# A nanobody against a glutaredoxin domain-containing protein

The target, a glutaredoxin domain-containing protein: MTQKVLTTVYRKDNCSQCRMTLKTMDKYDIHPLIANISDLSDDEIEGLKEKGMGHAPIVTFSYLREDKGVSVSETGLWSGFQVDEIKKLSKLYKDGAKWKNRSSEN

The starting nanobody: QVQLQESGGGLVQAGGSLRLSCAASGRTFFLPAQGWFRQAPGKEREFVAAIERIGGSTNYADSVKGRFTISRDNAKNTVYLQMNSLKPEDTAVYYCAASLGLDIVEYIDYWGQGTQVTVSS

A model of the two together, with the target as the first chain:
């Protein structure tokens, strides 16, 4: 049974909060996918702004837990540099949830 | 919650082409991988093609390599399957699929309702 965590950081140029987020994630051994705000659709950006999440970076994560043969998908989302969110996310990674990507890539 | 809507299915003669579309709506920024599966009558649903949202990496079933092309329009949040050189054995219901992870073959979190593709001889 494995728990897999996938984190994506949508950043932009000249963004101090993006740099602090990535640096802090590296400190906690979190290595997210790096994307750009331009990778989000217009509708996705509008929806985030309606939620008050108008500041880069946008951080998304998902994880799949398998418990007694049942898979449960969980997701999370925040905007800006959020140390408490990064700490919470690092605990999910410590539960042994990592992508096993090398041998199954083919 | 995410909704996936396929379109573009239909009847086509062998050797012809079709383009399927899958529009995604809802909490779509959690979907790093999307793709296509198909199910012919009396057979199990099988993988056809996948694309990653970030970087655009693609993967194809051996049976469709060189004939099918998956692509993505980020602004419209839409995934396409261009199907060329169609054969009768490509006849199936084609399903759009999406995953909260990168390995869409291993697990799928969302399915569309499917669109019928029929290839006549």
């Amino acid at each position: 049974m494995t728990q897999k965590v996938l984190t994506t950081v949508y950043r932009k140029d000249n963004c101090s909060q993006c740099r602090m987020t990535l640096k802090t994630m590296d400190k906690y051994d979190i290595h997210p996918l790096i994307a750009n705000i331009s990778d989000l659709s217009d509708d996705e950006i509008e929806g985030l702004k309606e939620k008050g999440m108008g500041h880069a970076p946008i951080v998304t994560f998902s994880y799949l837990r398998e418990d007694k043969g049942v898979s449960v998908s969980e997701t999370g989302l925040w905007s800006g540099f959020q140390v408490d969110e990064i700490k919470k996310l690092s605990k999910l990674y410590k539960d042994g949830a990592k992508w096993k990507n090398r041998s199954s890539e083919n | 919650q995410v909704q996936l809507q396929e379109s573009g299915g239909g009847l086509v003669q062998a050797g012809g082409s079709l383009r399927l579309s899958c529009a995604a709506s809802g909490r779509t920024f959690f979907l790093p991988a999307q793709g296509w599966f198909r199910q012919a009558p009396g057979k199990e649903r099988e993988f056809v093609a996948a694309i990653e949202r970030i970087g655009g990496s693609t993967n194809y079933a051996d049976s469709v390599k060189g004939r099918f092309t998956i692509s993505r329009d980020n602004a419209k949040n839409t995934v396409y399957l261009q199907m060329n050189s169609l054969k009768p054995e490509d006849t199936a219901v084609y399903y759009c699929a999406a995953s909260l992870g990168l390995d869409i073959v291993e697990y799928i979190d969302y399915w569309g309702q499917g669109t019928q593709v029929t290839v006549s001889s």

The site combined strands bearing hydrophobic target residues, including Leu6, Leu33, Ala35 and Leu77, with a helical region bearing Leu48 and the acidic Asp39 and Glu44. The binder's CDR1 and CDR2 loops reached both regions, while CDR3 lay mainly against the strands.

All structures and outcomes here came from computation, not measurement. Numbering runs sequentially along each chain and follows no antibody scheme. Every change was made to the binder, starting from the incumbent, the best design so far.

## CDR2 and CDR3 across the site

The first design changed Arg53 to Lys, Leu100 to Ile and Tyr107 to Val. Against the target, it was predicted to perform worse than the incumbent. Lys53 kept the salt bridge to target Glu44 but lost the hydrogen bond to the target's Asp39 backbone. Ile100 retained its backbone hydrogen bond to target Ser62, while position 107 left target Lys4 and Leu64 for target Arg102. The whole pose shifted, and no single change could be blamed.

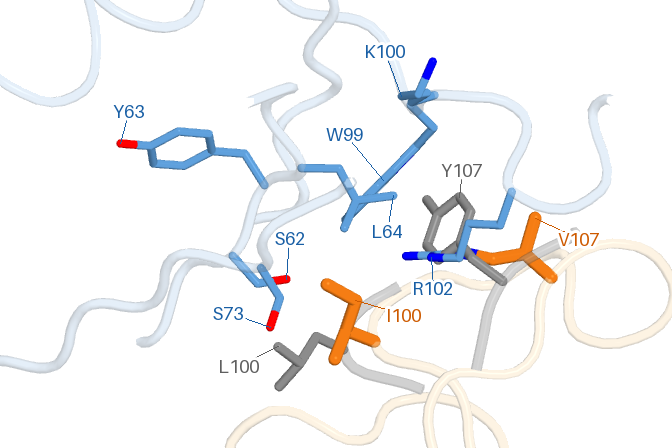
Leu100 to Ile and Tyr107 to Val, with old side chains gray, new ones orange, and target residues including Ser62, Leu64 and Arg102 blue. Dashes in these pictures mark polar contacts in a single prediction; the description keeps to bonds found in a majority of the models.

After Leu102 to Met, the modelled interface was plausibly as stable as before. Both side chains rested on target Leu6 and Leu33, suggesting that this patch accepted either similarly sized hydrophobe. Leucine stayed.

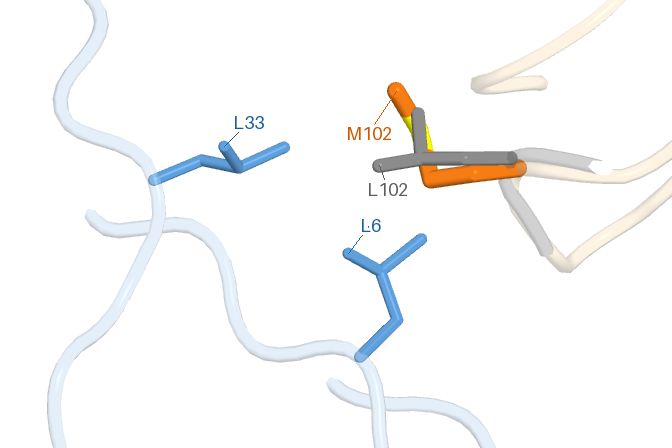
Leu102 to Met beside target Leu6 and Leu33.

## CDR1 and CDR2 where helix meets strand

Calculations indicated that Phe29 to Arg strongly disfavored complex formation. Phenylalanine had packed against target Glu44, Leu48 and Leu77, with a backbone hydrogen bond to that glutamate. The arginine design could not be placed reliably. Burying a charge beside leucines probably cost more than the nearby acid could repay.

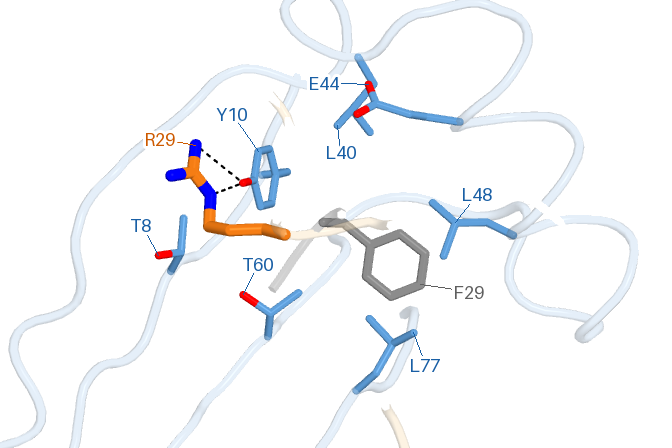
Phe29 to Arg among target Leu40, Glu44, Leu48 and Leu77.

A design combining Phe29 to Gly, Ile54 to Leu and Tyr107 to Phe was predicted to perform far worse than the incumbent. It gave no dependable pose. Glycine removed the hydrophobic side chain at 29, but the packing of Ile54 on target Ala35, or of Tyr107 on target Lys4 and Leu64, might also have suffered.

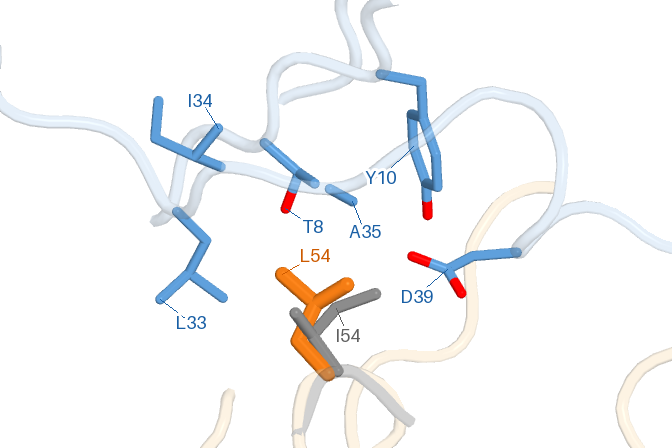
Ile54 to Leu, laid onto the earlier pose near target Leu33, Ile34 and Ala35.

With Phe29 changed to Ile, the computed interface was plausibly more stable, and this design became the incumbent. Isoleucine only grazed target Glu44 in this model, where phenylalanine had also reached target Leu48 and Leu77, so the contacts did not explain the gain. Unlike arginine and glycine, however, it preserved a substantial nonpolar side chain.

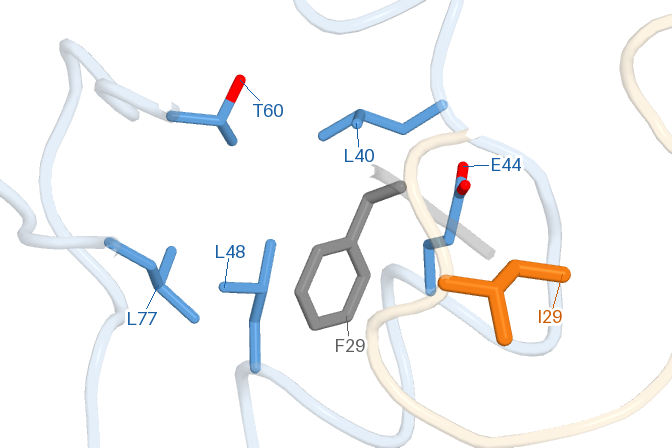
Phe29 to Ile with target Leu40, Glu44, Leu48, Thr60 and Leu77.

Arg53 to Tyr was calculated to strongly disfavor complex formation. Arginine had bridged the acidic region, pairing with target Glu44 and hydrogen bonding to the target's Asp39 backbone. Tyrosine yielded no trustworthy pose, probably because a neutral ring could replace neither the charge nor the spread of hydrogen bond donors.

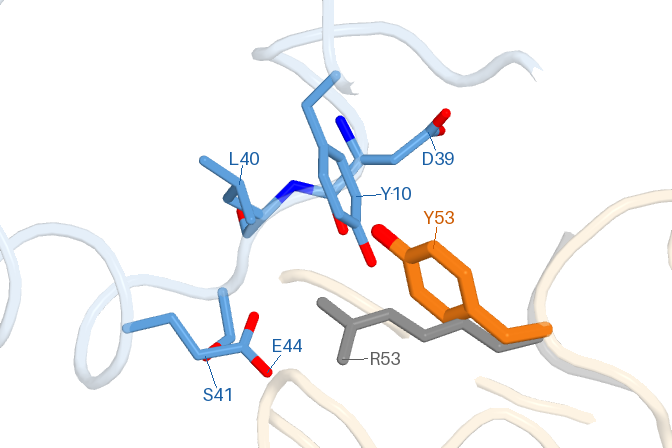
Arg53 to Tyr, overlaid on the earlier pose near target Tyr10, Asp39 and Glu44.

The Ile54 to Val form was predicted to outperform the incumbent and replaced it. Isoleucine had touched target Ala35, whereas valine lay against target Leu33 as well. Being one carbon smaller may have let this branched side chain settle more closely onto the strand.

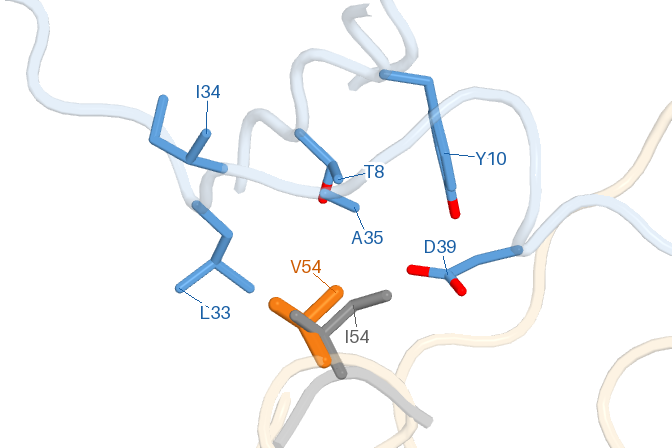
Ile54 to Val beside target Leu33, Ile34 and Ala35.

## Polar positions in the loops

After Asp109 to Val, the modelled interface was plausibly less stable, so aspartate stayed. Its hydrogen bond to target Ser73 disappeared, and valine found no lasting contact. Binder Phe30 also lost its packing on target Leu48. A short nonpolar side chain seemed a poor partner for the serine hydroxyl.

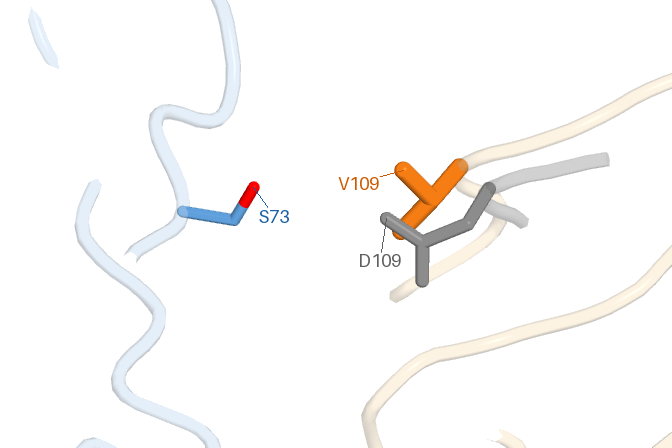
Asp109 to Val beside target Ser73.

Calculations indicated that Arg53 to Gly weighed heavily against complex formation. In the incumbent, arginine hydrogen bonded to target Tyr10 in addition to holding the target's Asp39 backbone and Glu44. Glycine left no credible pose. Since a large neutral ring and no side chain at all both fared badly, arginine's polar network probably mattered more than its size.

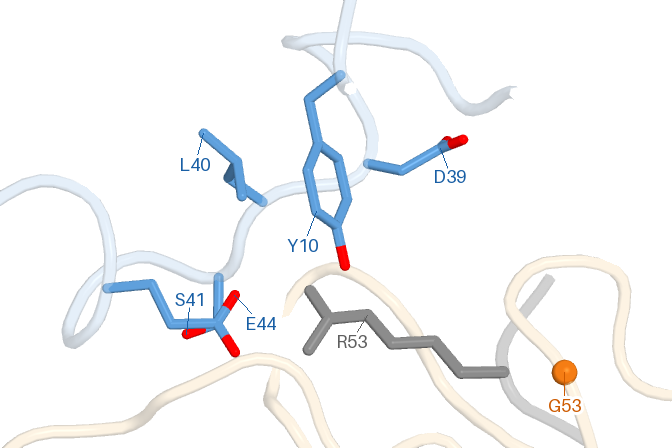
Arg53 to Gly, superimposed on the earlier pose near target Tyr10, Asp39 and Glu44.

The Thr28 to Phe form was expected to perform on a par with the incumbent and was not kept. Threonine by then packed against target Gly47, Lys51 and Leu77. The ring retained the glycine and lysine contacts but not the leucine, so extra bulk brought no evident benefit.

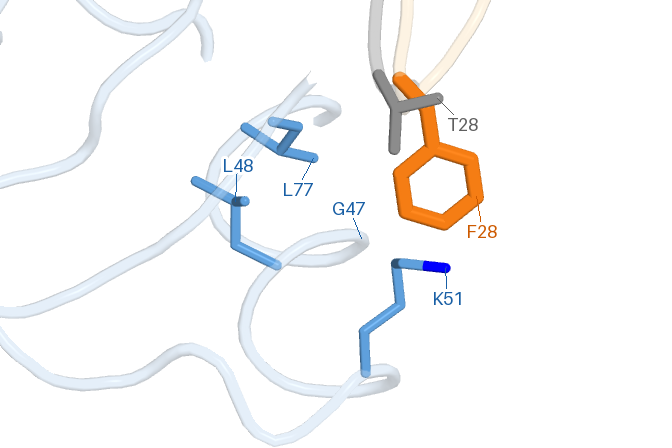
Thr28 to Phe with target Gly47, Leu48, Lys51 and Leu77.

## CDR3 along the strands

After Gly101 to Phe, the predicted interface was plausibly more stable, and the change was carried forward. Glycine had scarcely reached target Leu6, while the ring packed against target Leu6, Ser62, Tyr63 and Leu64. Covering this largely nonpolar patch apparently outweighed losses in CDR1, where binder Arg27 parted from target Gly47 and Glu50, and binder Thr28 from target Lys51.

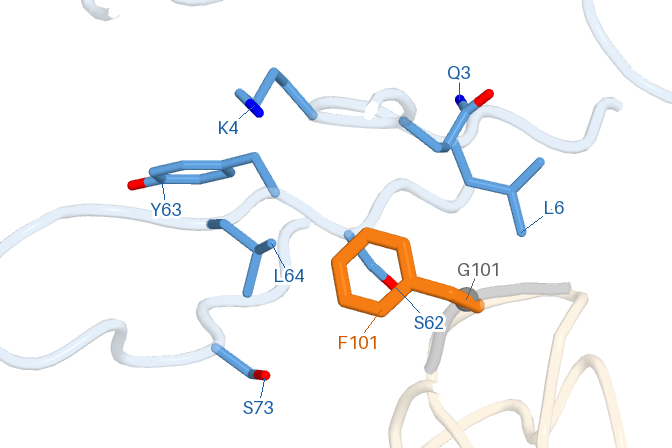
Gly101 to Phe among target Leu6, Ser62, Tyr63 and Leu64.

## Loop residues on and around the interface

Ile108 to Val was calculated to be neutral toward complex formation, leaving the incumbent in place. Neither side chain held a steady target contact. The CDR1 contacts with target Gly47, Glu50 and Lys51 returned without a gain, suggesting that they contributed little.

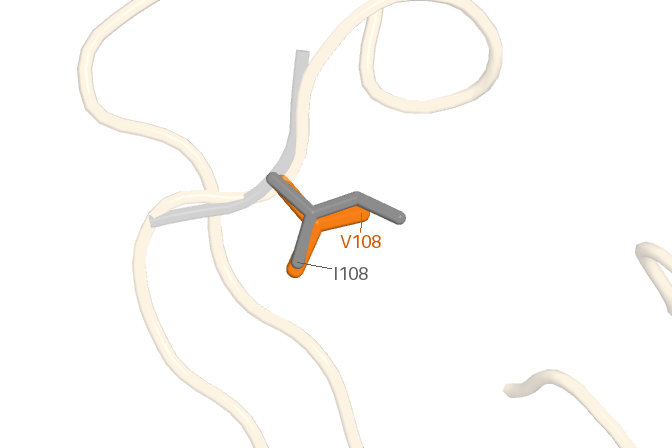
Ile108 to Val, with no target residue near enough to draw.

The Ser57 to Gly form was predicted to match the incumbent and was not adopted. Position 57 made no persistent contact either way. Elsewhere, binder Arg27 regained its salt bridge with target Glu50 and binder Thr28 its packing on target Lys51, again without benefit.

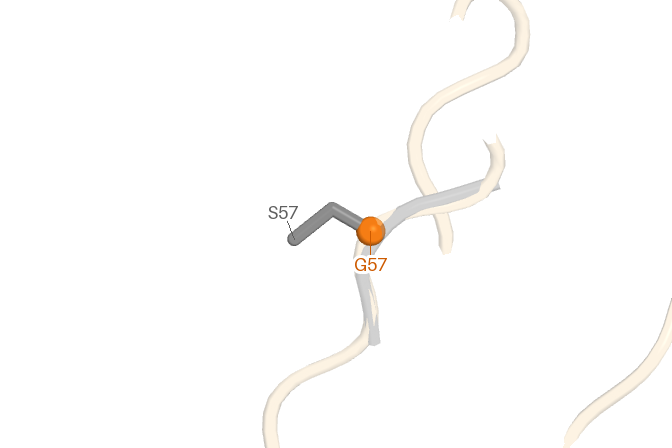
Ser57 to Gly, with no target residue close enough to show.

With Phe30 changed to His, the computed interface was plausibly as stable as before, and phenylalanine stayed. It had packed on target Leu40, Glu44, Leu48, Thr60 and Leu77, whereas histidine lay against target Thr75 and Gly76. The smaller, more polar ring may have compensated by using this neighboring surface.

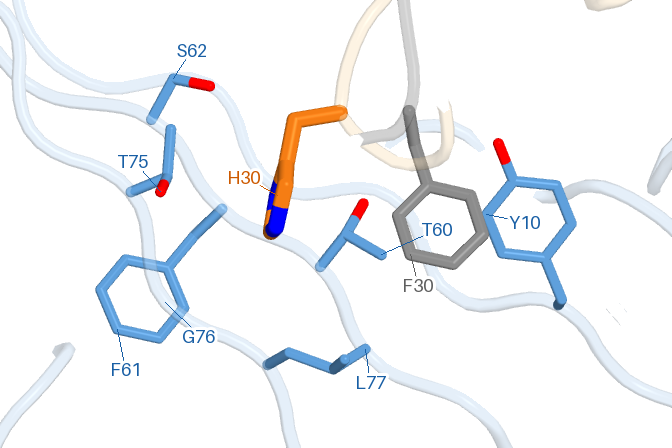
Phe30 to His near target Thr60, Thr75, Gly76 and Leu77.

Calculations indicated that Val54 to Ile, Tyr107 to Glu and Ile108 to Val together strongly disfavored complex formation. No reliable pose emerged. The design gave up the valine that fitted target Leu33 and Ala35, and put a charge where tyrosine had covered target Leu64. Either could have hurt, while the change at 108 had been neutral alone.

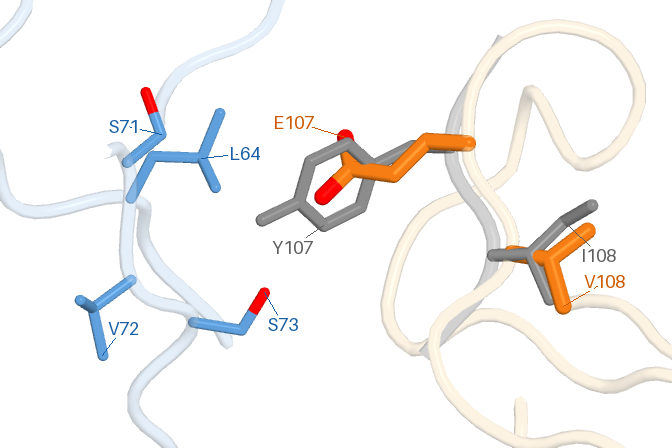
Tyr107 to Glu and Ile108 to Val, laid onto the earlier pose near target Leu64, Val72 and Ser73.

A design combining Gln34 to Met, Ser57 to Gly and Ile108 to Val was predicted to perform better than the incumbent, and all three changes were kept. None of these positions steadily touched the target before or after, although binder framework residue Asn77 gained a hydrogen bond to target Ser41. The effect was presumably indirect, perhaps through loop positioning. The changes at 57 and 108 had each been neutral, but Met34 was never tested alone, so the credit belonged to the combination.

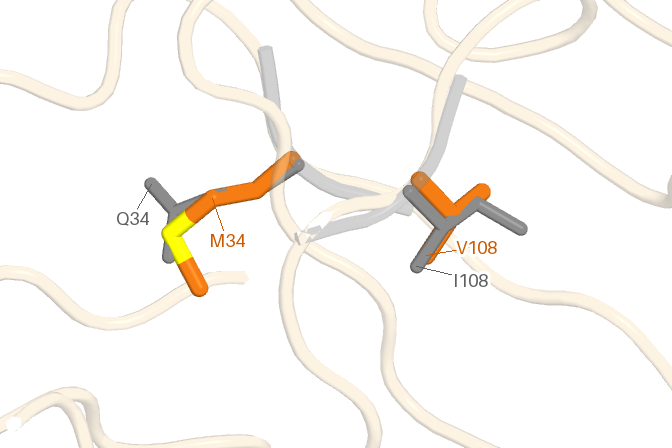
Gln34 to Met and Ile108 to Val, with no target residue within drawing distance.

## The strand bearing target Ser73 and Thr75

After Asp109 to Tyr, the modelled interface was plausibly just as stable, and aspartate remained. Tyrosine replaced the hydrogen bond to target Ser73 with packing on the same residue, while binder Asn77 lost its bond to target Ser41. Set beside the valine result, this suggested that reaching target Ser73 mattered more than carrying a charge.

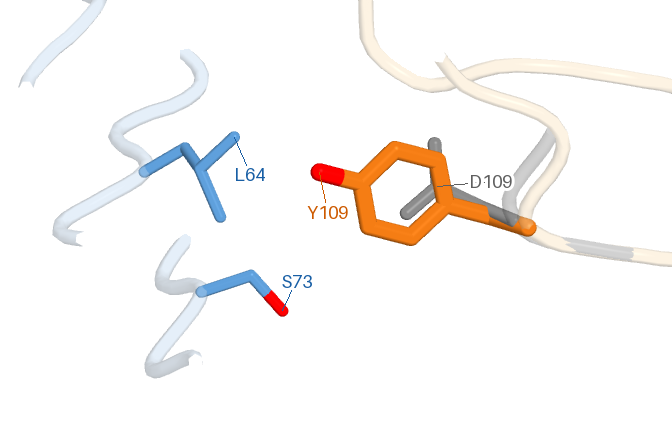
Asp109 to Tyr beside target Leu64 and Ser73.

Arg27 to His was computed to be neutral toward complex formation and was not retained. Arginine had hydrogen bonded to target Thr75, and histidine made no lasting contact, so that bond appeared dispensable.

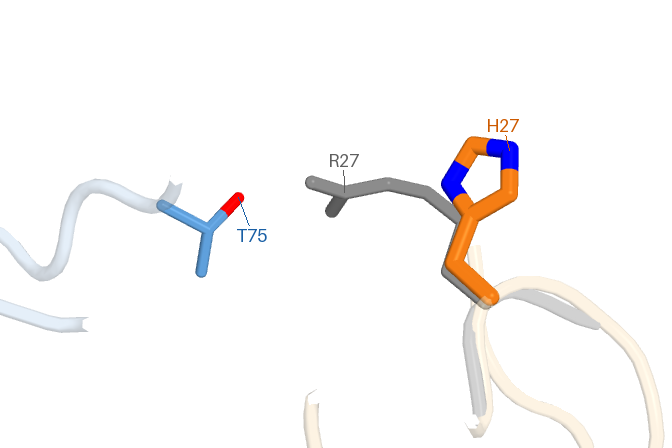
Arg27 to His beside target Thr75.

## The whole interface

The best design carried Phe29 to Ile, Gln34 to Met, Ile54 to Val, Ser57 to Gly, Gly101 to Phe and Ile108 to Val. It was predicted to bind far better than the starting nanobody, with a confidently modelled interface.

Its sequence: QVQLQESGGGLVQAGGSLRLSCAASGRTIFLPAMGWFRQAPGKEREFVAAIERVGGGTNYADSVKGRFTISRDNAKNTVYLQMNSLKPEDTAVYYCAASLFLDIVEYVDYWGQGTQVTVSS

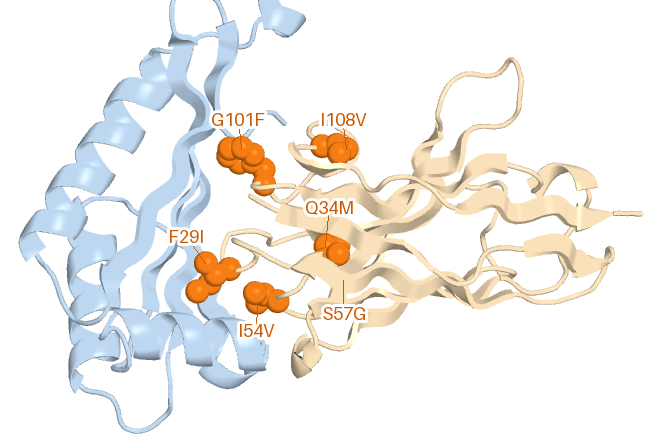
The final complex, with the target pale blue, the binder pale orange and side chains that differ from the start as orange spheres.

The predictions favored hydrophobic packing around a charged anchor. That anchor was binder Arg53, which engaged target Tyr10, Asp39 and Glu44. Nearby, they favored isoleucine at binder position 29, which in the final model nestled against target Leu40, Glu44, Leu48 and Thr60, and a compact valine at 54 over target Leu33 and Ala35.

On the strands, the models favored an aromatic ring at binder position 101 over target Leu6 and Leu64. It was flanked by Leu100, whose backbone bonded to target Ser62, and by leucine or methionine at 102. Position 109 did best with a side chain that reached target Ser73, whereas binder positions 27, 28 and 30 tolerated the replacements tried.

The predictions argued against a positive charge at 29, a neutral replacement for Arg53, and a short hydrophobe at 109. Glycine at 29 and replacements for Tyr107 also looked risky, although that evidence came only from combined changes.